A lone tryptophan sits one residue from the end of TusB, a sulfurtransferase complex subunit from Methylococcales. It lies on a strand which, with a neighbouring helix, formed most of the site for a 79-residue minibinder.

The target: MGVLHLVSRSPGESLALAQCLERAGASDAVLLLEGGVYAAIKDSVLAPKLAGSMQCVTIHALAPDLRARGIAAEEVIAGVVLIEYEGFVELSILHNPIISWS

The starting binder: MSLEKEYISFIIREIDEETGLPTAFELILYDENGKVVSRNIIRSADDDDPEFSDDFKIIYSIFRKAFEENPELAKKLLQ

This is the structural model for those sequences.
Amino acid sequence: MGVLHLVSRSPGESLALAQCLERAGASDAVLLLEGGVYAAIKDSVLAPKLAGSMQCVTIHALAPDLRARGIAAEEVIAGVVLIEYEGFVELSILHNPIISWS
Amino acid sequence: MSLEKEYISFIIREIDEETGLPTAFELILYDENGKVVSRNIIRSADDDDPEFSDDFKIIYSIFRKAFEENPELAKKLLQ
Repeated sequence: MGVLHLVSRSPGESLALAQCLERAGASDAVLLLEGGVYAAIKDSVLAPKLAGSMQCVTIHALAPDLRARGIAAEEVIAGVVLIEYEGFVELSILHNPIISWS
Repeated sequence: MSLEKEYISFIIREIDEETGLPTAFELILYDENGKVVSRNIIRSADDDDPEFSDDFKIIYSIFRKAFEENPELAKKLLQ
């Protein structure tokens, strides 16, 4: 059972996502939430790194946080899995521990 | 800018039997070697507690919202 990685800060605010992606392994999951959802937009500075990481780890973004910021699903990088609050709970059952990157 | 990471387990400890909603969570904090650093019980009324990081508050809020939308999820986690 792998780790659930949470990234709550945008790439413009923090190195958190870049550091997370260097550490995340094959059984791990990554969830972008709060301001971190900005990393999932197609024009993001980390989009190439996210695309490369998807070969090894599933990248998720919290849909309520995307909606709150006016980001349409069509603006999100292909392969990023959009989840609702219930999806977060399901990830937390399948992964242990949770690591928060900020 | 801090580069430190926290390893966290978040366990439902109590639910309100009338509503099915969680009323207490256990937070277990681990160091990078997997050793327990602390254990704390978090109750829903404690979300303003200065001992808890902003990231904890975010996680706690998401759990609350998920369980308000589907109370049956809480029962699965208590097993």

Every structure and binding effect here, however believable, was computed rather than measured.

In the starting model, the binder's first strand paired with the target's I98 and reached over I99 and W101. Its two helices covered the target's Y85, E86, F88, V89 and I93. Each mutant was built on the working design, meaning the best one so far.

Computationally, the mutant carrying I59L and L77R bound about as well as the starting design. In the binder's first helix, residue 59 traded the target's L6 for I98 while keeping F88. In the second, arginine kept the target's I93 but lost V89. The pose shifted and the strands gained backbone hydrogen bonds, so gains and losses may have cancelled. Neither change was kept.

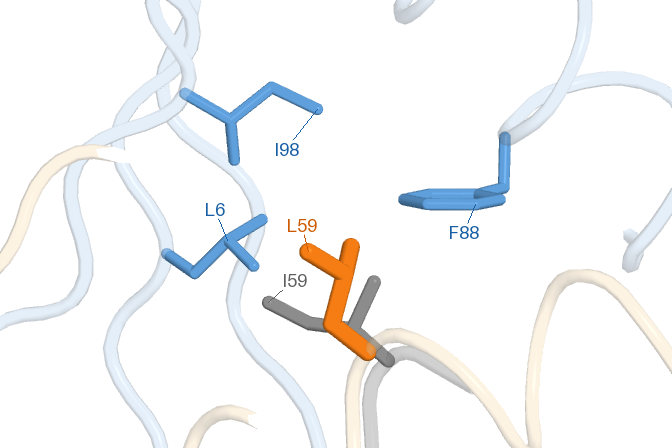
I59L beside the target's L6, F88 and I98, with the old side chain gray, the new one orange and target residues blue. Throughout, dashed lines are the polar contacts of just the one model drawn; a bond that most other predictions lack is treated as absent in the text.

With I62Y and L73M, binding was expected to stay level. The first-helix tyrosine kept isoleucine's contacts with the target's L62, Y85 and F88, added L33, and hydrogen-bonded to E34 and D65. Methionine met the target's E86 and V89 just as leucine had. The extra contacts brought no net benefit, and the starting design stayed.

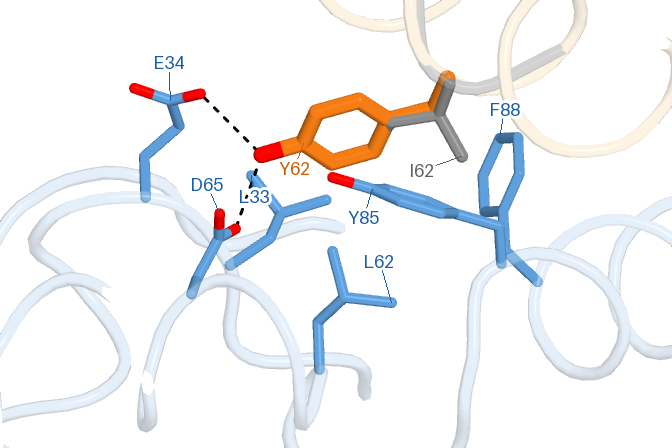
I62Y among the target's L33, E34, L62, D65, Y85 and F88.

In terms of predicted binding, D55H was a large improvement. Aspartate, in the binder's first helix, had touched and hydrogen-bonded to the target's S100. Histidine kept that bond, added one to the S100 backbone and reached W101 and S102. A ring that can both hydrogen-bond and offer a flat surface probably suits this strand end better than a small charged group. This became the working design.

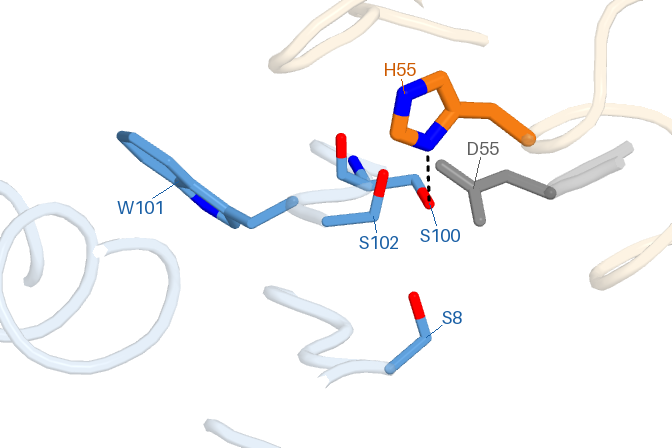
D55H with the target's S8, S100, W101 and S102.

Swapping in E4P and I59T left a far weaker binder in the model. E4, in the binder's opening loop, had formed a backbone hydrogen bond with the target's S102. Proline, which has no backbone NH, rested on I99 and W101 instead, and the binder's E6 lost its backbone bond to the target's S100. Threonine kept the target's I98 but lost L6. Frayed strand pairing is a plausible cause, though either change could have contributed.

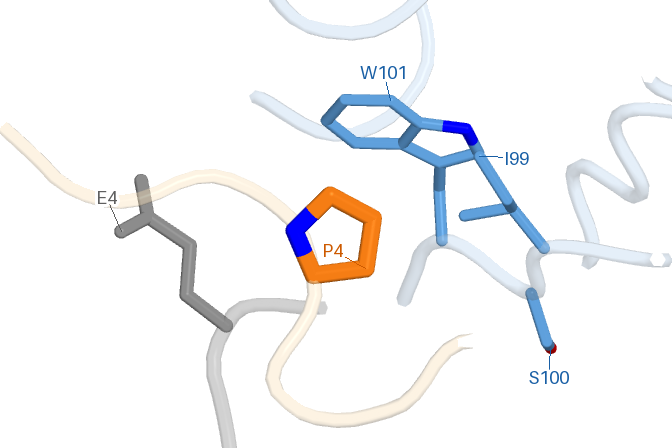
E4P near the target's I99, S100 and W101, with the old binder laid onto the new pose.

Computationally, the I58N and I59V mutant bound comparably to the working design. In the first helix, I58 had leaned on the target's L33 and E34, whereas asparagine only grazed S8. Valine held the target's I98 without reaching L6. Those lost contacts appeared dispensable, but the mutant was not adopted.

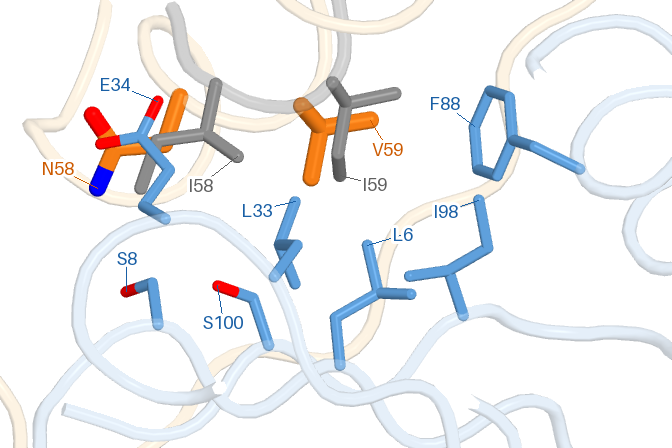
I58N and I59V with the target's L6, S8, L33, E34, F88, I98 and S100.

Once I8V was paired with I59V, binding was expected to decrease. Residue 8, in the binder's first strand, kept its backbone bond to the target's I98, and valine 59 again lost L6. Since I59V had been tolerated beside I58N, suspicion fell on I8V, although its contacts offered no explanation.

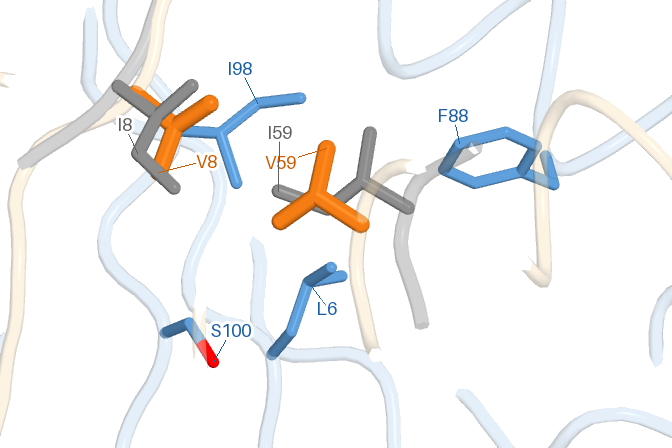
The I8V and I59V mutant, with the target's L6, F88, I98 and S100.

For predicted binding, I59L with L73V was a step backward. Leucine 59 exchanged the target's L6 for F88 and kept I98. Valine 73 still touched the target's E86 and V89. The shorter side chain may have covered that helix less well, but the two changes could not be separated.

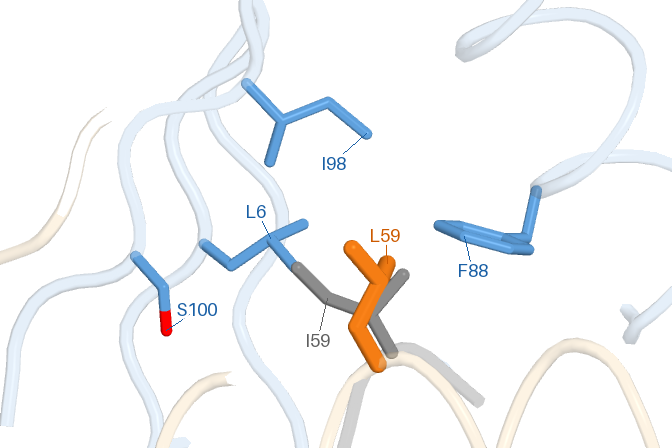
I59L beside the target's L6, F88, I98 and S100.

Swapping in S9A made the modelled binder much weaker. Serine, in the first strand, had hydrogen-bonded to the target's N96. Alanine lost that bond and touched the target's P97, while the binder's Y30 lost its own contact there. With only a hydroxyl removed, the hydrogen bond looked like an important anchor.

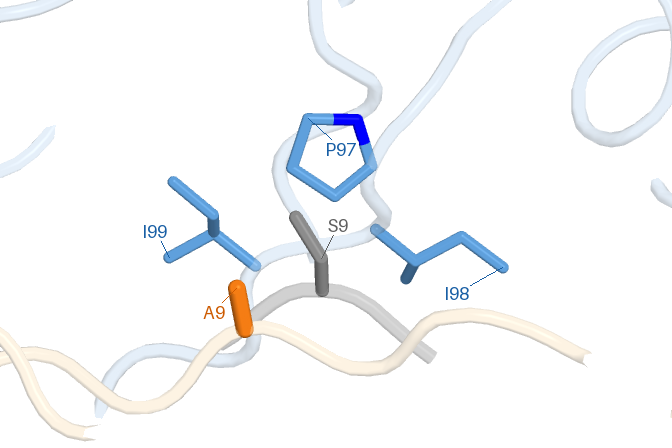
S9A near the target's P97, I98 and I99, with the old binder laid onto the new pose.

Computationally, the binder carrying A66I fared far worse than the working design. Alanine, in the first helix, had sat against the target's Y85. Isoleucine also reached F88 and V89, but the binder's F63 lost the target's V89 and S92. The branched side chain probably crowded a place where the helices approach closely.

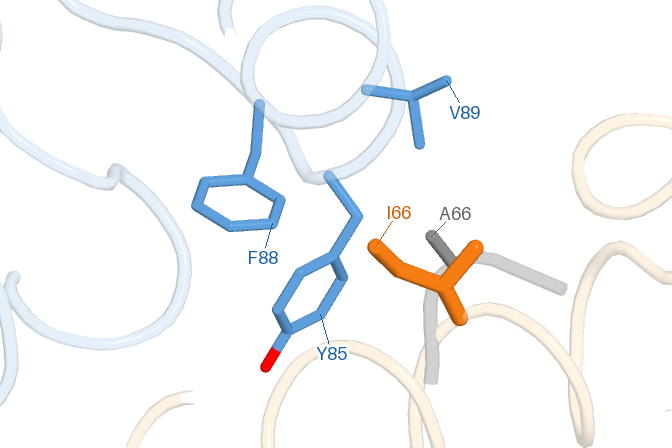
A66I against the target's Y85, F88 and V89.

With I62L alone, binding was expected to hold steady. Leucine kept the target's Y85 and F88 and picked up L33, which the binder's I58 gave up. This hydrophobic patch seemed to accept either shape, and isoleucine stayed.

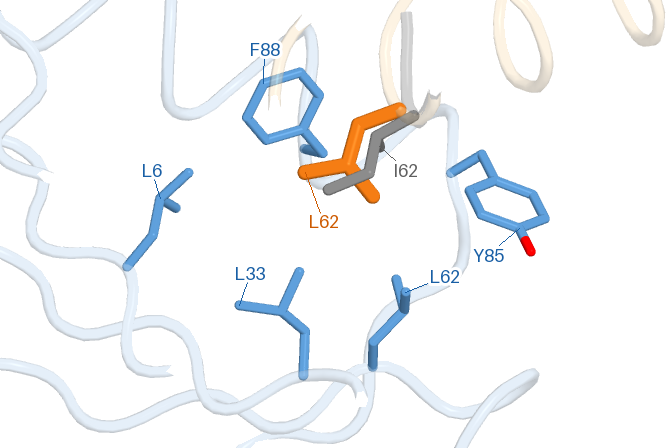
I62L among the target's L6, L33, L62, Y85 and F88.

In terms of predicted binding, K5L with A66E was a large step backward. The first-strand lysine had lain across the target's I99 and W101, and alanine 66 against Y85. The mutant could not be placed reliably, so its contacts were unknown. Putting a larger, charged side chain in alanine's tight spot may have hurt, but so may losing the lysine.

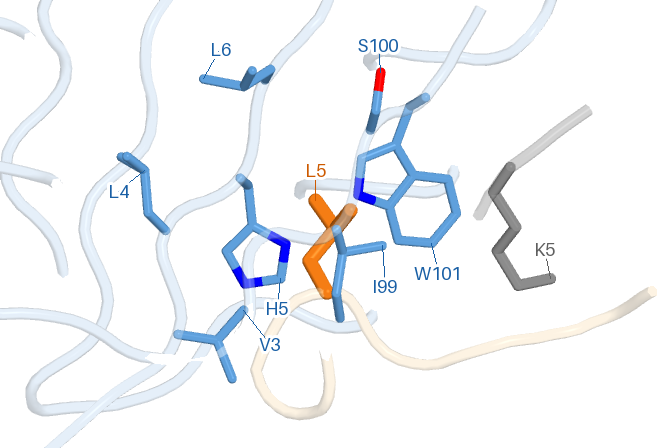
K5L near the target's I99, S100 and W101, with the mutant laid onto the earlier design's pose.

Swapping in L3P and E4R gave a much weaker binder by prediction. In the opening loop, L3 had only brushed the target's S102, whereas proline met L15, A16 and Q19. Arginine kept the backbone bond to the target's S102, while the binder's I62 lost the target's Y85. A stiffer loop or the reversed charge could have mattered, but the contacts did not account for so large a drop.

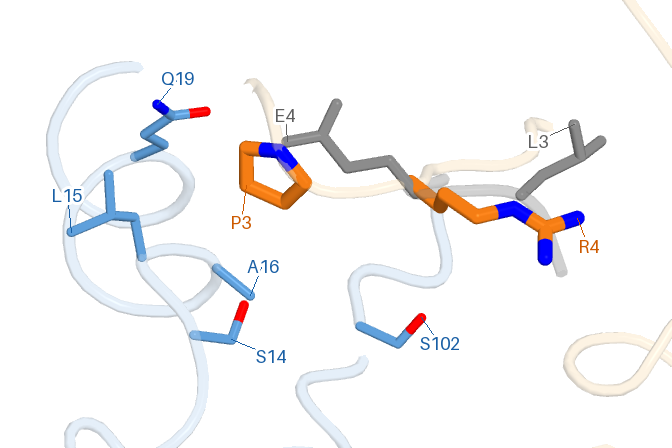
L3P and E4R with the target's S14, L15, A16, Q19 and S102, with the old binder laid onto the new pose.

Computationally, the A66G mutant bound less well than the working design. Glycine gave up alanine's seat on the target's Y85, only skimming it, E86 and V89, and the binder's I62 lost Y85 too. Removing the methyl probably left a gap and may have loosened the helix.

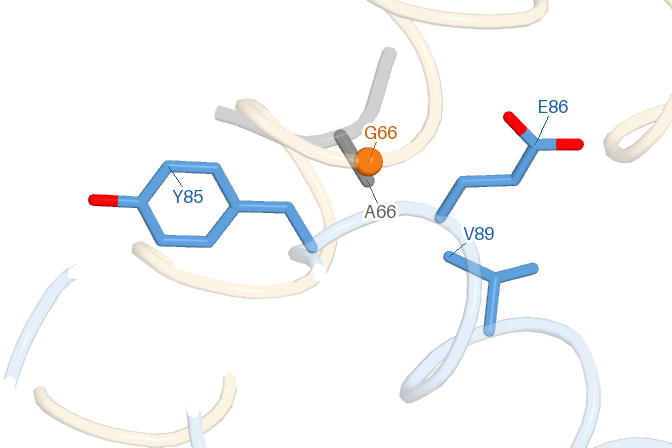
A66G facing the target's Y85, E86 and V89.

Once Y7F and F63H were introduced, binding was expected to increase. In the first strand, phenylalanine kept tyrosine's contact with the target's I99 and added R23, whose side chain can lie well against an aromatic ring. In the first helix, histidine kept the target's F88 but dropped V89 and S92, while the binder's I62 gained the target's L33 and L62. Neither change could be credited alone, and both joined D55H in the working design.

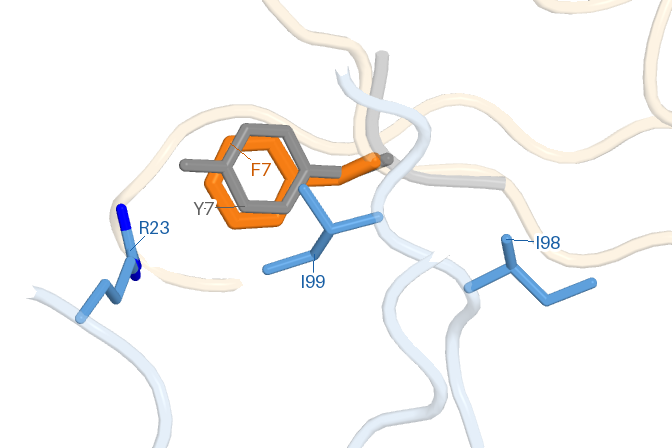
Y7F with the target's R23, I98 and I99.

For predicted binding, F7T with I59M was a setback. Threonine kept the target's I99 but traded R23 for P97. Methionine added the target's L6 and F88 to I98, yet the binder's H55 lost its bond to the target's S100 backbone. Losing that bond or the ring at 7 may have outweighed the added contacts.

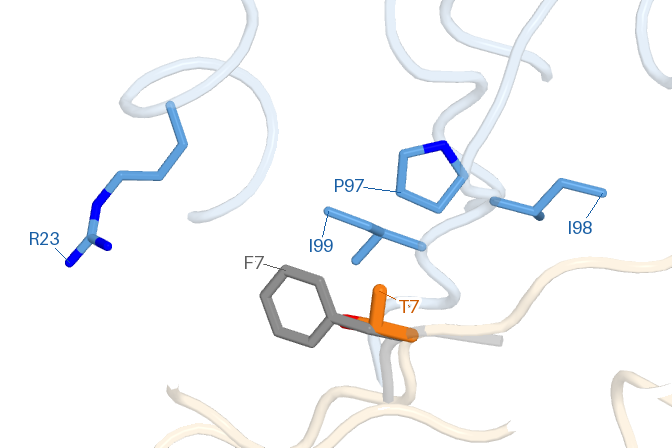
F7T with the target's R23, P97, I98 and I99.

Swapping in I8V and I62L left the binder far weaker in the model. Valine retained the backbone bond to the target's I98, and leucine kept L33, Y85 and F88 while losing the target's L62. These small differences hardly explained the fall. I62L had been harmless on the previous working design, which again pointed tentatively to I8V.

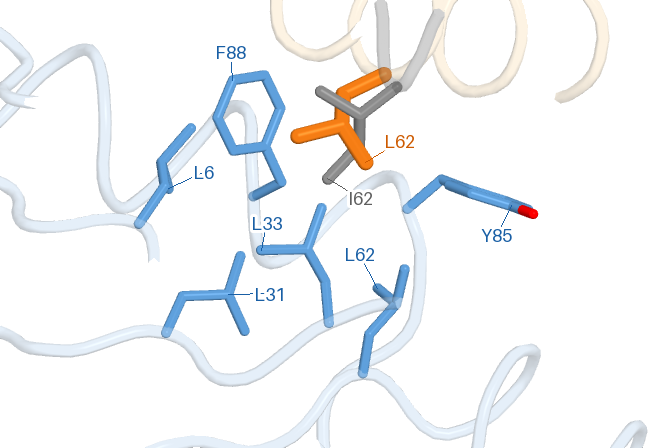
I62L with the target's L6, L31, L33, L62, Y85 and F88.

Computationally, the binder carrying D54E and I62L matched the working design. In the first helix, D54 had made no lasting contact, while the longer glutamate formed a salt bridge with the target's R9. Leucine again lost only the target's L62. The salt bridge brought no net gain, and neither change was kept.

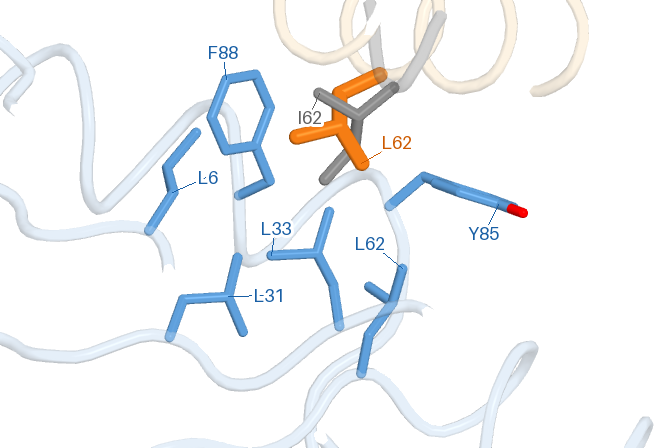
I62L surrounded by the target's L6, L31, L33, L62, Y85 and F88.

When A66G was made on this working design, binding was expected to fall sharply. Glycine again made only glancing contact with the target's Y85, E86 and V89. Farther away, the binder's E4 lost its hydrogen bond to the target's Q19, and the binder's K5 lost I99. The missing methyl may have affected how the whole binder sat.

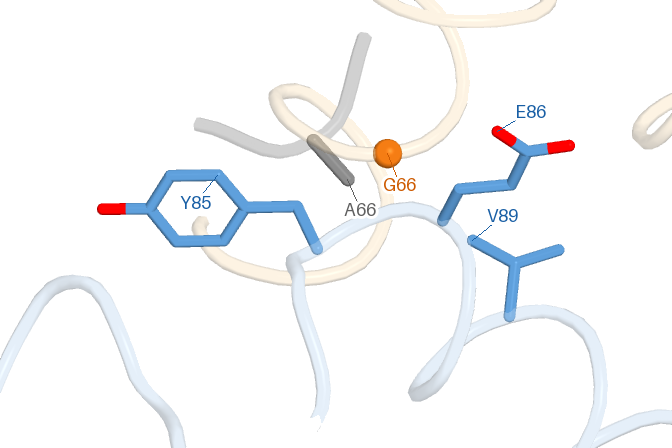
A66G beside the target's Y85, E86 and V89.

In terms of predicted binding, I8V with A66N was a large loss. The changes shortened the strand residue paired with the target's I98 and put a larger, polar group where alanine had met Y85. No dependable pose emerged, so blame could not be assigned.

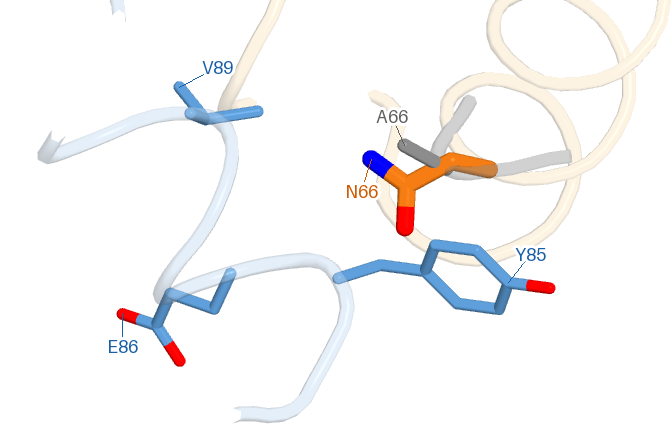
A66N near the target's Y85, E86 and V89, with the mutant laid onto the earlier design's pose.

The best design carried Y7F, D55H and F63H. It had a confidently modelled interface and was predicted to bind far better than the start.

Its sequence: MSLEKEFISFIIREIDEETGLPTAFELILYDENGKVVSRNIIRSADDDDPEFSDHFKIIYSIHRKAFEENPELAKKLLQ

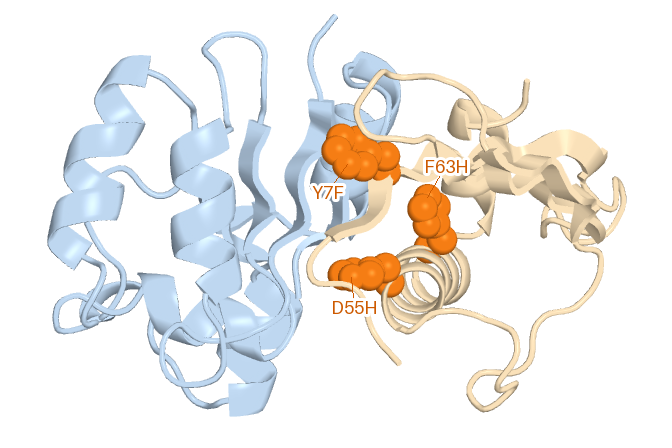
The final complex, with the target pale blue, the binder pale orange and side chains that differ from the start as orange spheres.

Against this target, the predictions favor a binder strand with unbroken backbone pairing to the target's I98, S100 and S102, and a serine at binder position 9 to hydrogen-bond with N96. They favor histidine at 55 for the target's S100 to S102, and, as a pair, phenylalanine at 7 against R23 and I99 with histidine at 63 against F88.

On the helical side, they favor alanine at binder position 66 against the target's Y85, since every replacement, larger or smaller, came with a predicted loss. Position 62 accepted several sizeable hydrophobic or aromatic side chains over the target's Y85 and F88, and leucines at 73 and 77 covered V89. Valine at 8 and proline at 3 or 4 look worth avoiding, though none was tested alone. Extra contacts, even a salt bridge, did not guarantee stronger predicted binding.